# Designing an antibody against a bacterial DUF4911 domain-containing protein

The target sequence: MPVPLPTIDDDALVWRRIRVPERDVGFVRGVLEASEGLACMFAEKGGDLMLVSPSSQEQRLDEVIDDLRVELGAIVTERGANGGRKREPSSDGHA

The starting antibody Fv, with heavy (H:) and light (L:) chains each numbered sequentially and target residues left unprefixed: VH: EVQLVESGGGLVQPGGSLRLSCAASGFTISRDLMSWVRQAPGKGLEWVASIYPLNDDTDYADSVKGRFTISADTSKNTAYLQMNSLRAEDTAVYYCARLEGTYFPIDLWGQGTLVTVSS VL: DIQMTQSPSSLSASVGDRVTITCRASQDINKWLAWYQQKPGKAPKLLIYSNSNLASGVPSRFSGSGSGTDFTLTISSLQPEDFATYYCQQYRTIKGTFGQGTKVEIK

Predicted structure:
């Protein structure tokens, strides 16, 4: 097995799943790219986005998401900390 | 100063329809998630539906999907719940609710309006 | 859907008692748990958000603890105005589900 990831027992990551209009996904990507060190974006289908950030950036992430809420109508549909676990893993395989 | 006021509740027969209104004052609903939460007599709270008025993005509980429609008219600063094909189990006090920003659960509730579905 | 189970469904206590109410989620909700207080004939009122943060104006005798799936609301010294029904709610997801409530009555 690979070396255990640092997420095994820490609060290193937080995550937010957001929904935005599909036409605005490129804008969201641009905002995050300009926001040095804030978050990685993973796009699902349409405007269903996953933002993953270090725990130390949680407040800054939520402030940016609130700006996206005001400007684009972004909606937080799911949220968490220790994000890899909640996200995954979906060990069930069909989420 | 900031408040939500529901109206439109009443007595209706099974299979009937009713439209609830939630008028907001002291803030503009366009950029807040607005929700309806109901409470059957003597029972607990149940989330029903939510809308983000800026882009009309909506979500519904499975128990009401296809029968209820949430909407908003930002020019009137009002959210609505259109309830069709009403059933006895829809009898409840219906609360309008606001979630401000990304940090809080429901931070503002209206007073509630009673819907009774009875023959 | 995430199911929330509260315990007990009701309790009787005296002024000054320490009261503990628990809430269990069917899956991990991290810290995204709120507690509400509801008095008869009134709308609910937010007490605690993000598991352990007091809402504005809420007395410090209220506290929340736990994480993941098991959460506790504690009232350190029950006051006459605290007789009410208490609900937990998960808001990890937008379809925030409530517990069934815990009624706190005067003994």
């Amino acid at each position: 097995m690979p070396v255990p990831l640092p997420t095994i027992d820490d609060d290193a990551l937080v995550w937010r799943r957001i929904r935005v209009p599909e036409r605005d996904v490129g804008f969201v990507r641009g905002v995050l790219e300009a926001s040095e060190g804030l978050a990685c974006m993973f796009a699902e289908k349409g405007g269903d986005l996953m933002l993953v950030s270090p725990s130390s950036q949680e407040q800054r992430l939520d402030e940016v998401i609130d700006d996206l809420r005001v400007e684009l109508g972004a909606i937080v549909t799911e949220r968490g900390a220790n994000g890899g676990r909640k996200r995954e893993p979906s060990s069930d395989g069909h989420a | 100063e900031v408040q939500l006021v529901e109206s439109g509740g009443g007595l209706v027969q099974p299979g009937g329809s009713l439209r609830l209104s939630c008028a907001a004052s002291g803030f503009t609903i366009s950029r807040d998630l607005m929700s309806w939460v109901r409470q059957a007599p003597g029972k607990g709270l149940e989330w029903v539906a939510s809308i983000y008025p800026l882009n009309d993005d909506t979500d519904y509980a499975d128990s009401v999907k296809g029968r209820f429609t949430i909407s908003a008219d930002t020019s009137k600063n009002t959210a609505y719940l259109q309830m069709n094909s009403l059933r006895a189990e829809d009898t409840a006090v219906y609360y309008c609710a606001r979630l401000e920003g990304t940090y809080f659960p429901i931070d503002l509730w209206g007073q509630g309006t009673l819907v009774t579905v009875s023959s | 859907d995430i199911q929330m189970t509260q315990s007990p469904s009701s309790l009787s206590a005296s002024v000054g008692d320490r009261v503990t109410i628990t809430c269990r989620a069917s899956q991990d909700i991290n810290k995204w748990l709120a507690w509400y207080q509801q008095k008869p004939g009134k709308a609910p009122k937010l007490l605690i958000y993000s598991n352990s943060n007091l809402a504005s104006g809420v007395p410090s005798r209220f506290s929340g603890s736990g994480s993941g799936t098991d959460f506790t609301l504690t009232i350190s010294s029950l006051q006459p105005e605290d007789f009410a029904t208490y609900y937990c709610q998960q808001y990890r997801t937008i379809k925030g589900t409530f517990g069934q409530g815990t009624k706190v009555e005067i003994k």

Every structure and binding outcome here is a computed prediction, not a measurement.

## The heavy and light chain loops

Q: True or false: H:Arg31Lys + H:Tyr52Asp would boost the binder's affinity?

A: False; predicted affinity falls sharply, with no reliable pose. In the parent, our best design so far, H:Arg31 grips Arg69 and Val70, while H:Tyr52 hydrogen-bonds to the Arg69 backbone and rests against Arg69, Gly73 and Ile75. A small, charged aspartate probably cannot replace that ring. The parent stays until a design beats it.

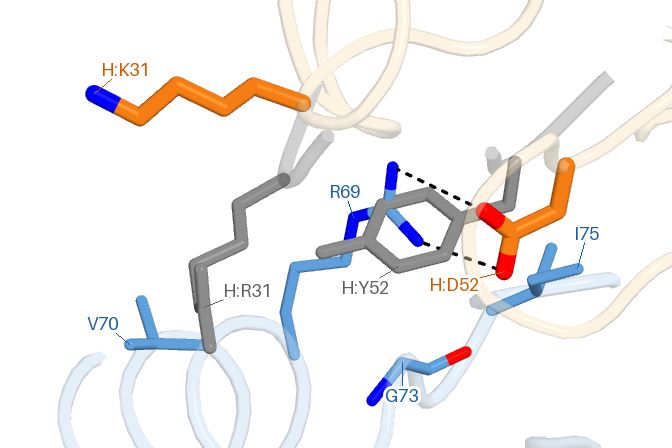
H:Arg31Lys + H:Tyr52Asp near Arg69, Val70, Gly73 and Ile75, with old side chains gray, new ones orange and target residues blue. The close-ups each come from a single predicted structure, whose polar contacts are dashed; the text counts only contacts that most of the models share.

Q: Would you expect H:Arg31Gln + L:Ile94Leu to loosen the binder's hold?

A: No, the predicted hold is about the same. H:Gln31 loses Val70 but keeps its backbone hydrogen bond to Arg69. L:Leu94 preserves the backbone pairing with Thr77 and also reaches Ile75. Neither is kept.

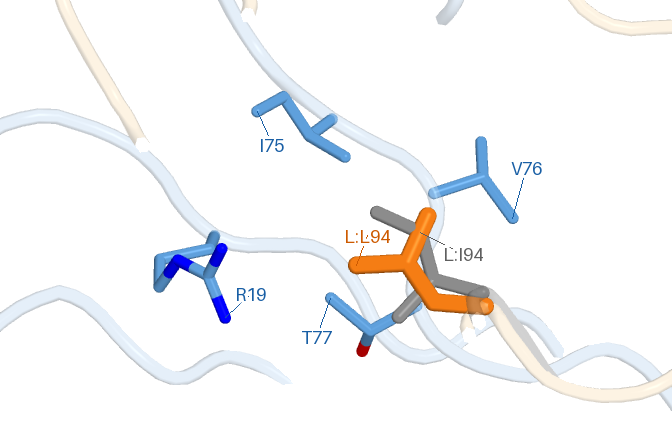
L:Ile94Leu beside Ile75, Val76 and Thr77.

Q: What happens to binding with L:Trp32Tyr + L:Arg92Tyr?

A: It is predicted to weaken. L:Tyr32 trades tryptophan's packing against Arg16 for hydrogen bonds to Arg16 and Glu58, and L:Tyr92 lies along Glu78 to Gly80. However, the salt bridge from L:Lys31 to Glu58 disappears, which may outweigh these additions.

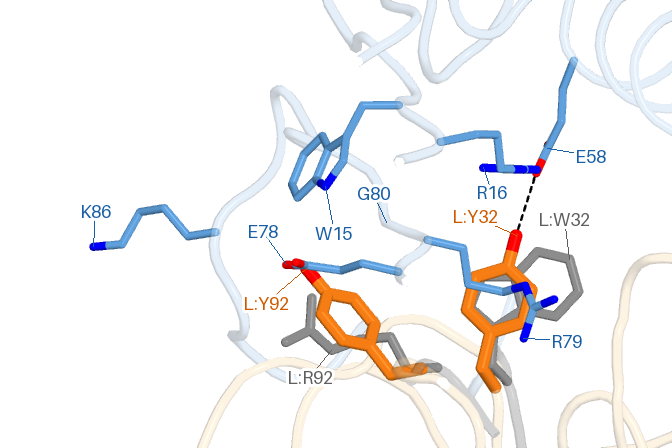
L:Trp32Tyr + L:Arg92Tyr near Arg16, Glu58 and Arg79.

Q: Would H:Tyr52Asp + L:Lys31Leu be a gain or a loss?

A: A large predicted loss, with no dependable pose. The H:Tyr52 ring is gone again, and leucine cannot form a salt bridge with Glu58. Either could be responsible.

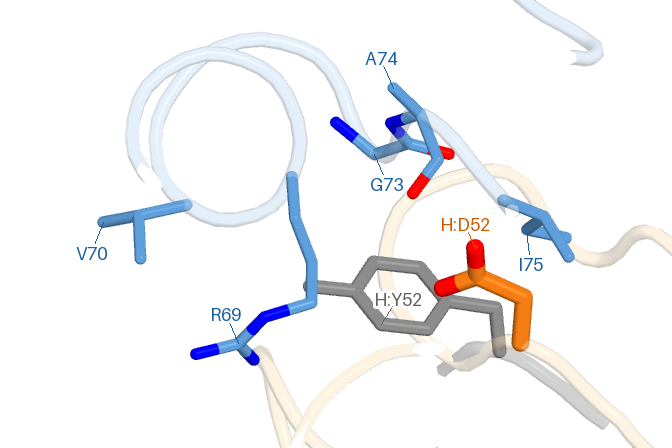
H:Tyr52Asp overlaid on the parent's pose, near Arg69, Gly73 and Ile75.

Q: If the binder carried H:Asn55Asp + H:Tyr103Lys, would binding get stronger?

A: No, predicted binding weakens greatly and the pose becomes uncertain. H:Asn55 hydrogen-bonds to the Gly73 backbone, probably as a donor, a role aspartate cannot fill. Lysine also replaces the ring lying against Asp62.

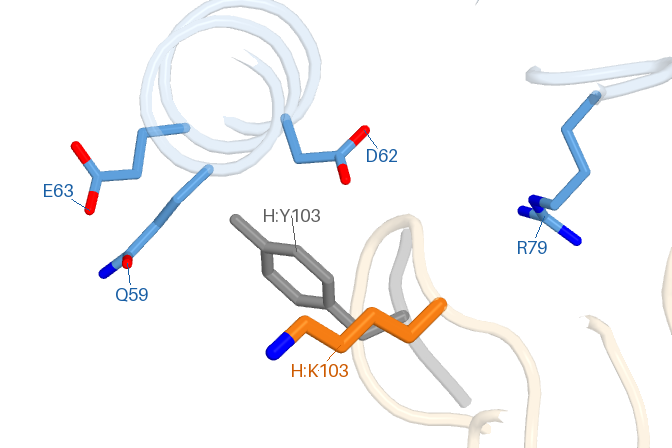
H:Tyr103Lys near Asp62 and Glu63.

## The stretch from Arg69 to Glu78

Q: True or false: H:Arg31Gly + H:Leu54Ile would raise affinity?

A: False; predicted affinity goes down. Glycine keeps the backbone bond to Arg69 but loses Val70, while H:Ile54 settles against Gly73, which leucine only grazed. Glutamine lost Val70 without harm, so glycine's flexibility or isoleucine's branching may be the cause.

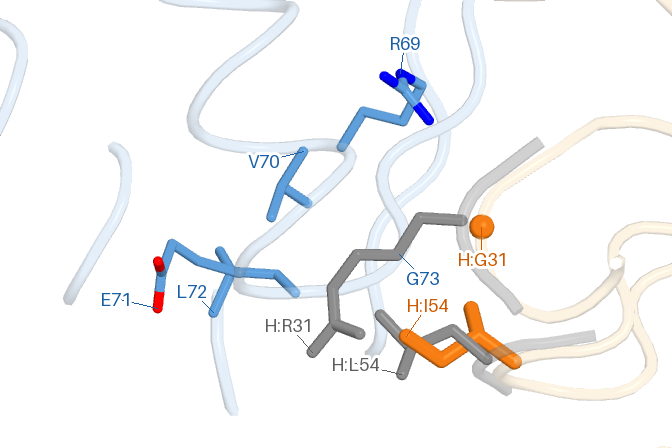
H:Arg31Gly + H:Leu54Ile along Arg69 to Gly73.

Q: Would you expect L:Thr93Ile + L:Ile94Val to loosen the hold?

A: Yes, it loosens in the model. Position L:93 still meets Glu78, and L:94 still pairs with Thr77 and rests against it, so the contacts do not explain the drop.

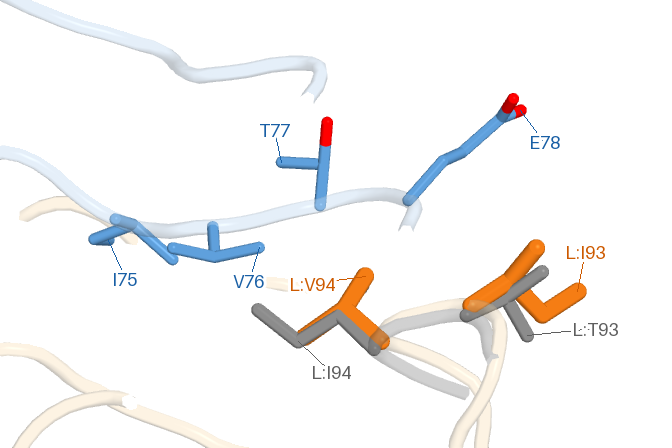
L:Thr93Ile + L:Ile94Val beside Thr77 and Glu78.

Q: What happens if we go with H:Leu54Tyr + L:Ile94Thr?

A: Predicted binding gets weaker. H:Tyr54 gains packing against Leu72 and Gly73 and a hydrogen bond to the Leu72 backbone, but the pose shifts. H:Tyr52 and H:Asn55 lose their hydrogen bonds, and L:Thr94 no longer pairs with Thr77. The new contacts seem to cost more useful ones.

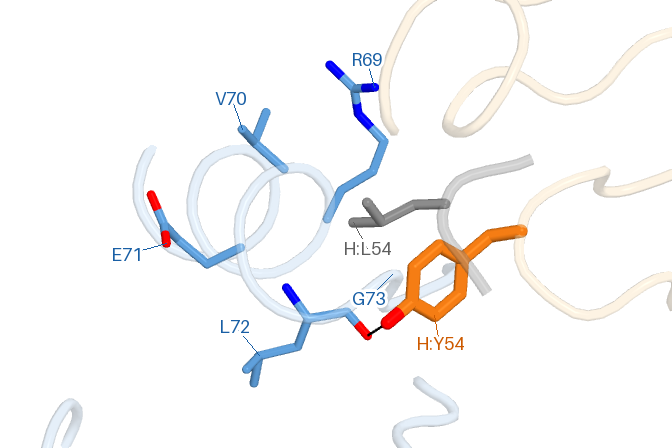
H:Leu54Tyr beside Leu72 and Gly73.

Q: Would H:Arg31Gln alone be a gain or a loss?

A: Neither, by prediction. The Val70 contacts go and the backbone bond to Arg69 stays, suggesting that arginine's charge is dispensable here. The parent is unchanged.

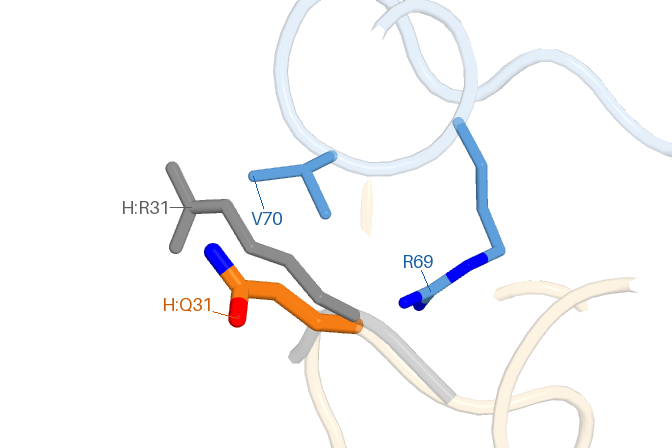
H:Arg31Gln beside Arg69 and Val70.

Q: If the binder carried H:Leu54Thr + H:Asp59Gly, would it bind more strongly?

A: No, it is predicted to bind far more weakly, without a convincing pose. H:Leu54 only brushes the target, whereas H:Asp59 forms a salt bridge with Arg19. Losing that bridge is a plausible but unisolated cause.

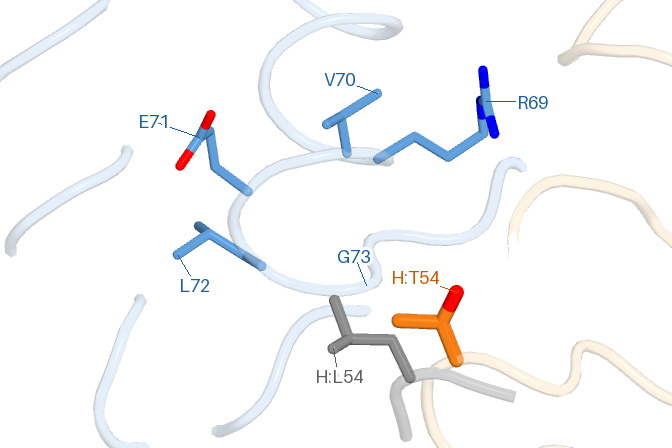
H:Leu54Thr near Arg69 to Gly73.

## CDR-H3 and the helix around Asp62

Q: True or false: H:Thr102Ile + H:Tyr103Thr would boost affinity?

A: True, predicted affinity goes up. H:Thr102 touched Val76 and made a backbone hydrogen bond to Arg79. Isoleucine keeps both and reaches Asp62, Ile65 and Arg69 on the helix, while the smaller H:Thr103 only skims Asp62. Filling the partly hydrophobic space between helix and strand likely helps, though the two substitutions cannot be separated. This becomes the parent.

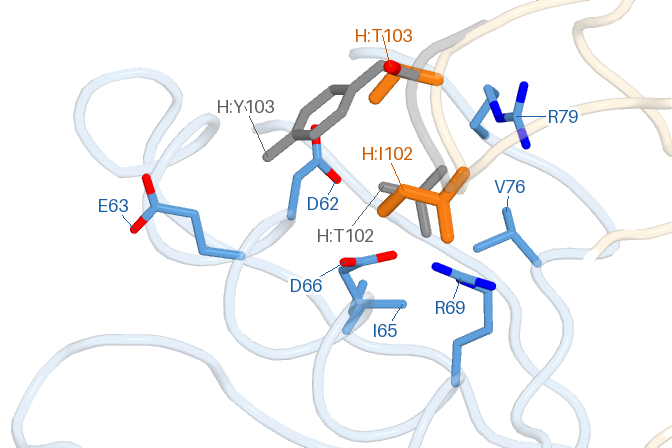
H:Thr102Ile + H:Tyr103Thr near Asp62, Ile65, Arg69 and Val76.

Q: Would you expect H:Phe104Gly to loosen the hold?

A: Yes, the predicted hold loosens drastically, leaving no trustworthy pose. H:Phe104 has no steady contact with the target, so its ring may instead support the shape of CDR-H3.

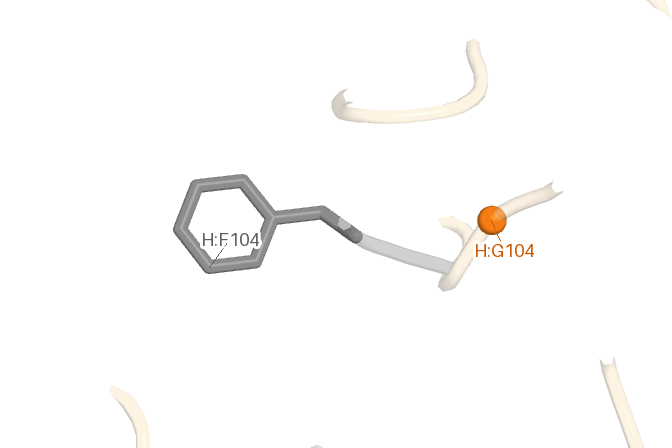
H:Phe104Gly overlaid on the parent's pose, with no target residue close enough to draw.

## CDR-H1 and CDR-H2 around Arg69

Q: What happens to binding with H:Asp32Tyr?

A: It is predicted to improve, giving a new parent. H:Asp32 originally formed a salt bridge with Arg69, but by now it only grazes that residue, as does tyrosine. A hydrogen bond appears elsewhere, from L:Arg92 to the Arg79 backbone, but local contacts do not explain the gain.

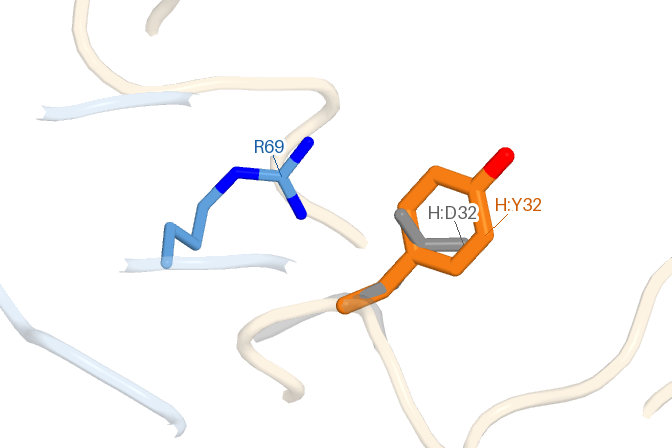
H:Asp32Tyr near Arg69.

Q: Would H:Tyr52Asp + L:Thr93Asn be a gain or a loss?

A: A large predicted loss, with no reliable pose. L:Thr93 has only glancing contact with Thr77 and Glu78 in this parent. All three designs carrying H:Tyr52Asp have lost their pose, which points to the aspartate, although it always has a companion.

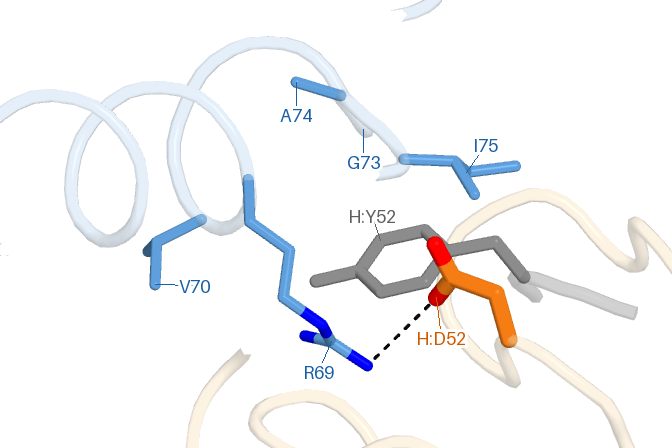
H:Tyr52Asp near Arg69, Gly73 and Ile75.

Q: If the binder carried H:Tyr52Leu + H:Asp57Phe, would binding get stronger?

A: No, it is expected to weaken. Leucine still covers Gly73 and Ile75, perhaps why a pose survives, but gives up Arg69. H:Phe57 lies against Arg19, Ile75 and Thr77, yet the salt bridges from both H:57 and H:Asp59 to Arg19 vanish. The added hydrophobic contact apparently cannot compensate.

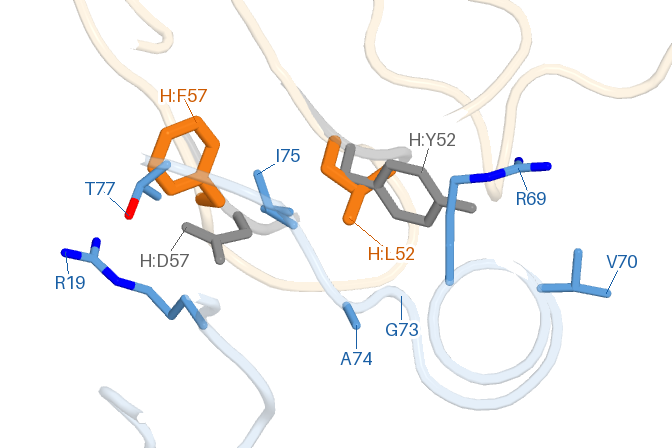
H:Tyr52Leu + H:Asp57Phe near Arg19, Arg69 and Ile75.

## The loops around Arg79

Q: True or false: L:Asn30Asp + L:Arg92Lys would raise affinity?

A: True, predicted affinity rises, and this becomes the parent. L:Lys92 keeps arginine's hydrogen bonds to the Arg79 backbone but moves its packing from Trp15 and Arg79 to Glu78, whose negative charge may suit it. L:Asp30, like asparagine, only skims the target near Ala81. Either could supply the gain.

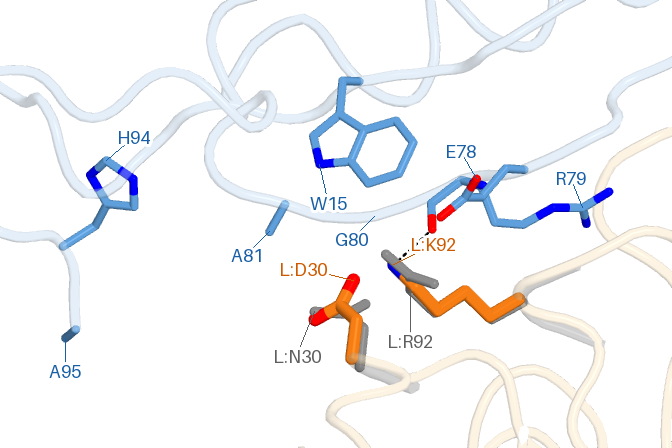
L:Asn30Asp + L:Arg92Lys near Trp15, Glu78, Arg79 and Ala81.

Q: Would you expect H:Glu100Asp + H:Phe104Gly to loosen the hold?

A: Yes, the modelled hold loosens. Position H:100 loses its backbone bond to Arg69, and the contacts of H:Arg31 with Val70 and H:Thr103 with Asp62 also go. H:Gly104 just brushes Arg79. A pose survives this time, so the cost of removing the ring seems to depend on context.

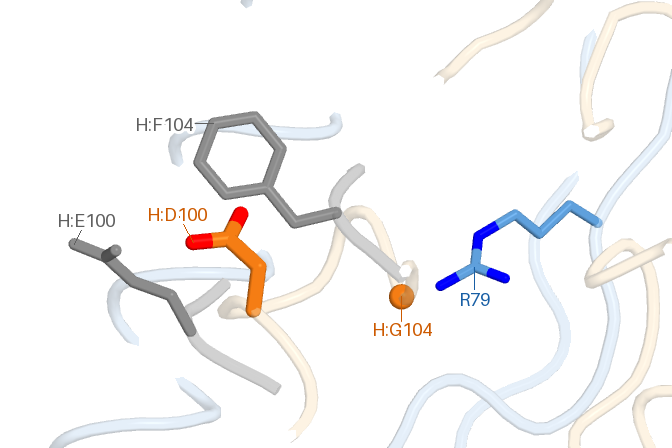
H:Glu100Asp + H:Phe104Gly near Arg79.

## What this target wants

The best design carries H:Asp32Tyr + H:Thr102Ile + H:Tyr103Thr + L:Asn30Asp + L:Arg92Lys. It is predicted to bind far better than the start, with a confidently modelled interface.

Its sequence: VH: EVQLVESGGGLVQPGGSLRLSCAASGFTISRYLMSWVRQAPGKGLEWVASIYPLNDDTDYADSVKGRFTISADTSKNTAYLQMNSLRAEDTAVYYCARLEGITFPIDLWGQGTLVTVSS VL: DIQMTQSPSSLSASVGDRVTITCRASQDIDKWLAWYQQKPGKAPKLLIYSNSNLASGVPSRFSGSGSGTDFTLTISSLQPEDFATYYCQQYKTIKGTFGQGTKVEIK

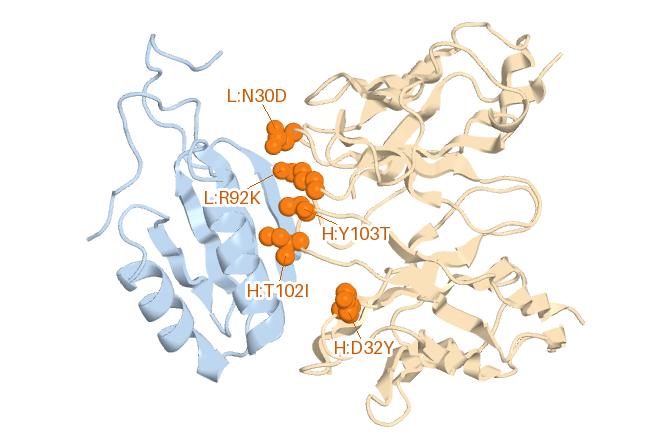
The whole final complex, with the target pale blue, the binder pale orange and side chains that differ from the start as orange spheres.

The predictions favor hydrophobic packing between the target's helix and strand: isoleucine at H:102 against Ile65 and Val76, with a small threonine beside it, and tyrosine at H:52 over Arg69, Gly73 and Ile75. They favor complementary charges nearby, with H:Asp57 and H:Asp59 facing Arg19, L:Lys31 facing Glu58, and L:Lys92 (introduced with L:Asp30) beside Glu78.

Backbone hydrogen bonds carry much of the rest. H:Asn55 bonds to Leu72 and Gly73, while L:Tyr91, L:Lys92 and L:Ile94 engage Arg79 and Thr77, with L:Trp32 resting on Arg79. Arginine or glutamine serves at H:31, isoleucine or leucine appears to suit L:94, and tyrosine is preferred to aspartate at H:32.

The predictions argue against aspartate at H:52, giving up the salt bridges to Arg19 or Glu58, and removing H:Phe104, even though it makes no steady contact with the target.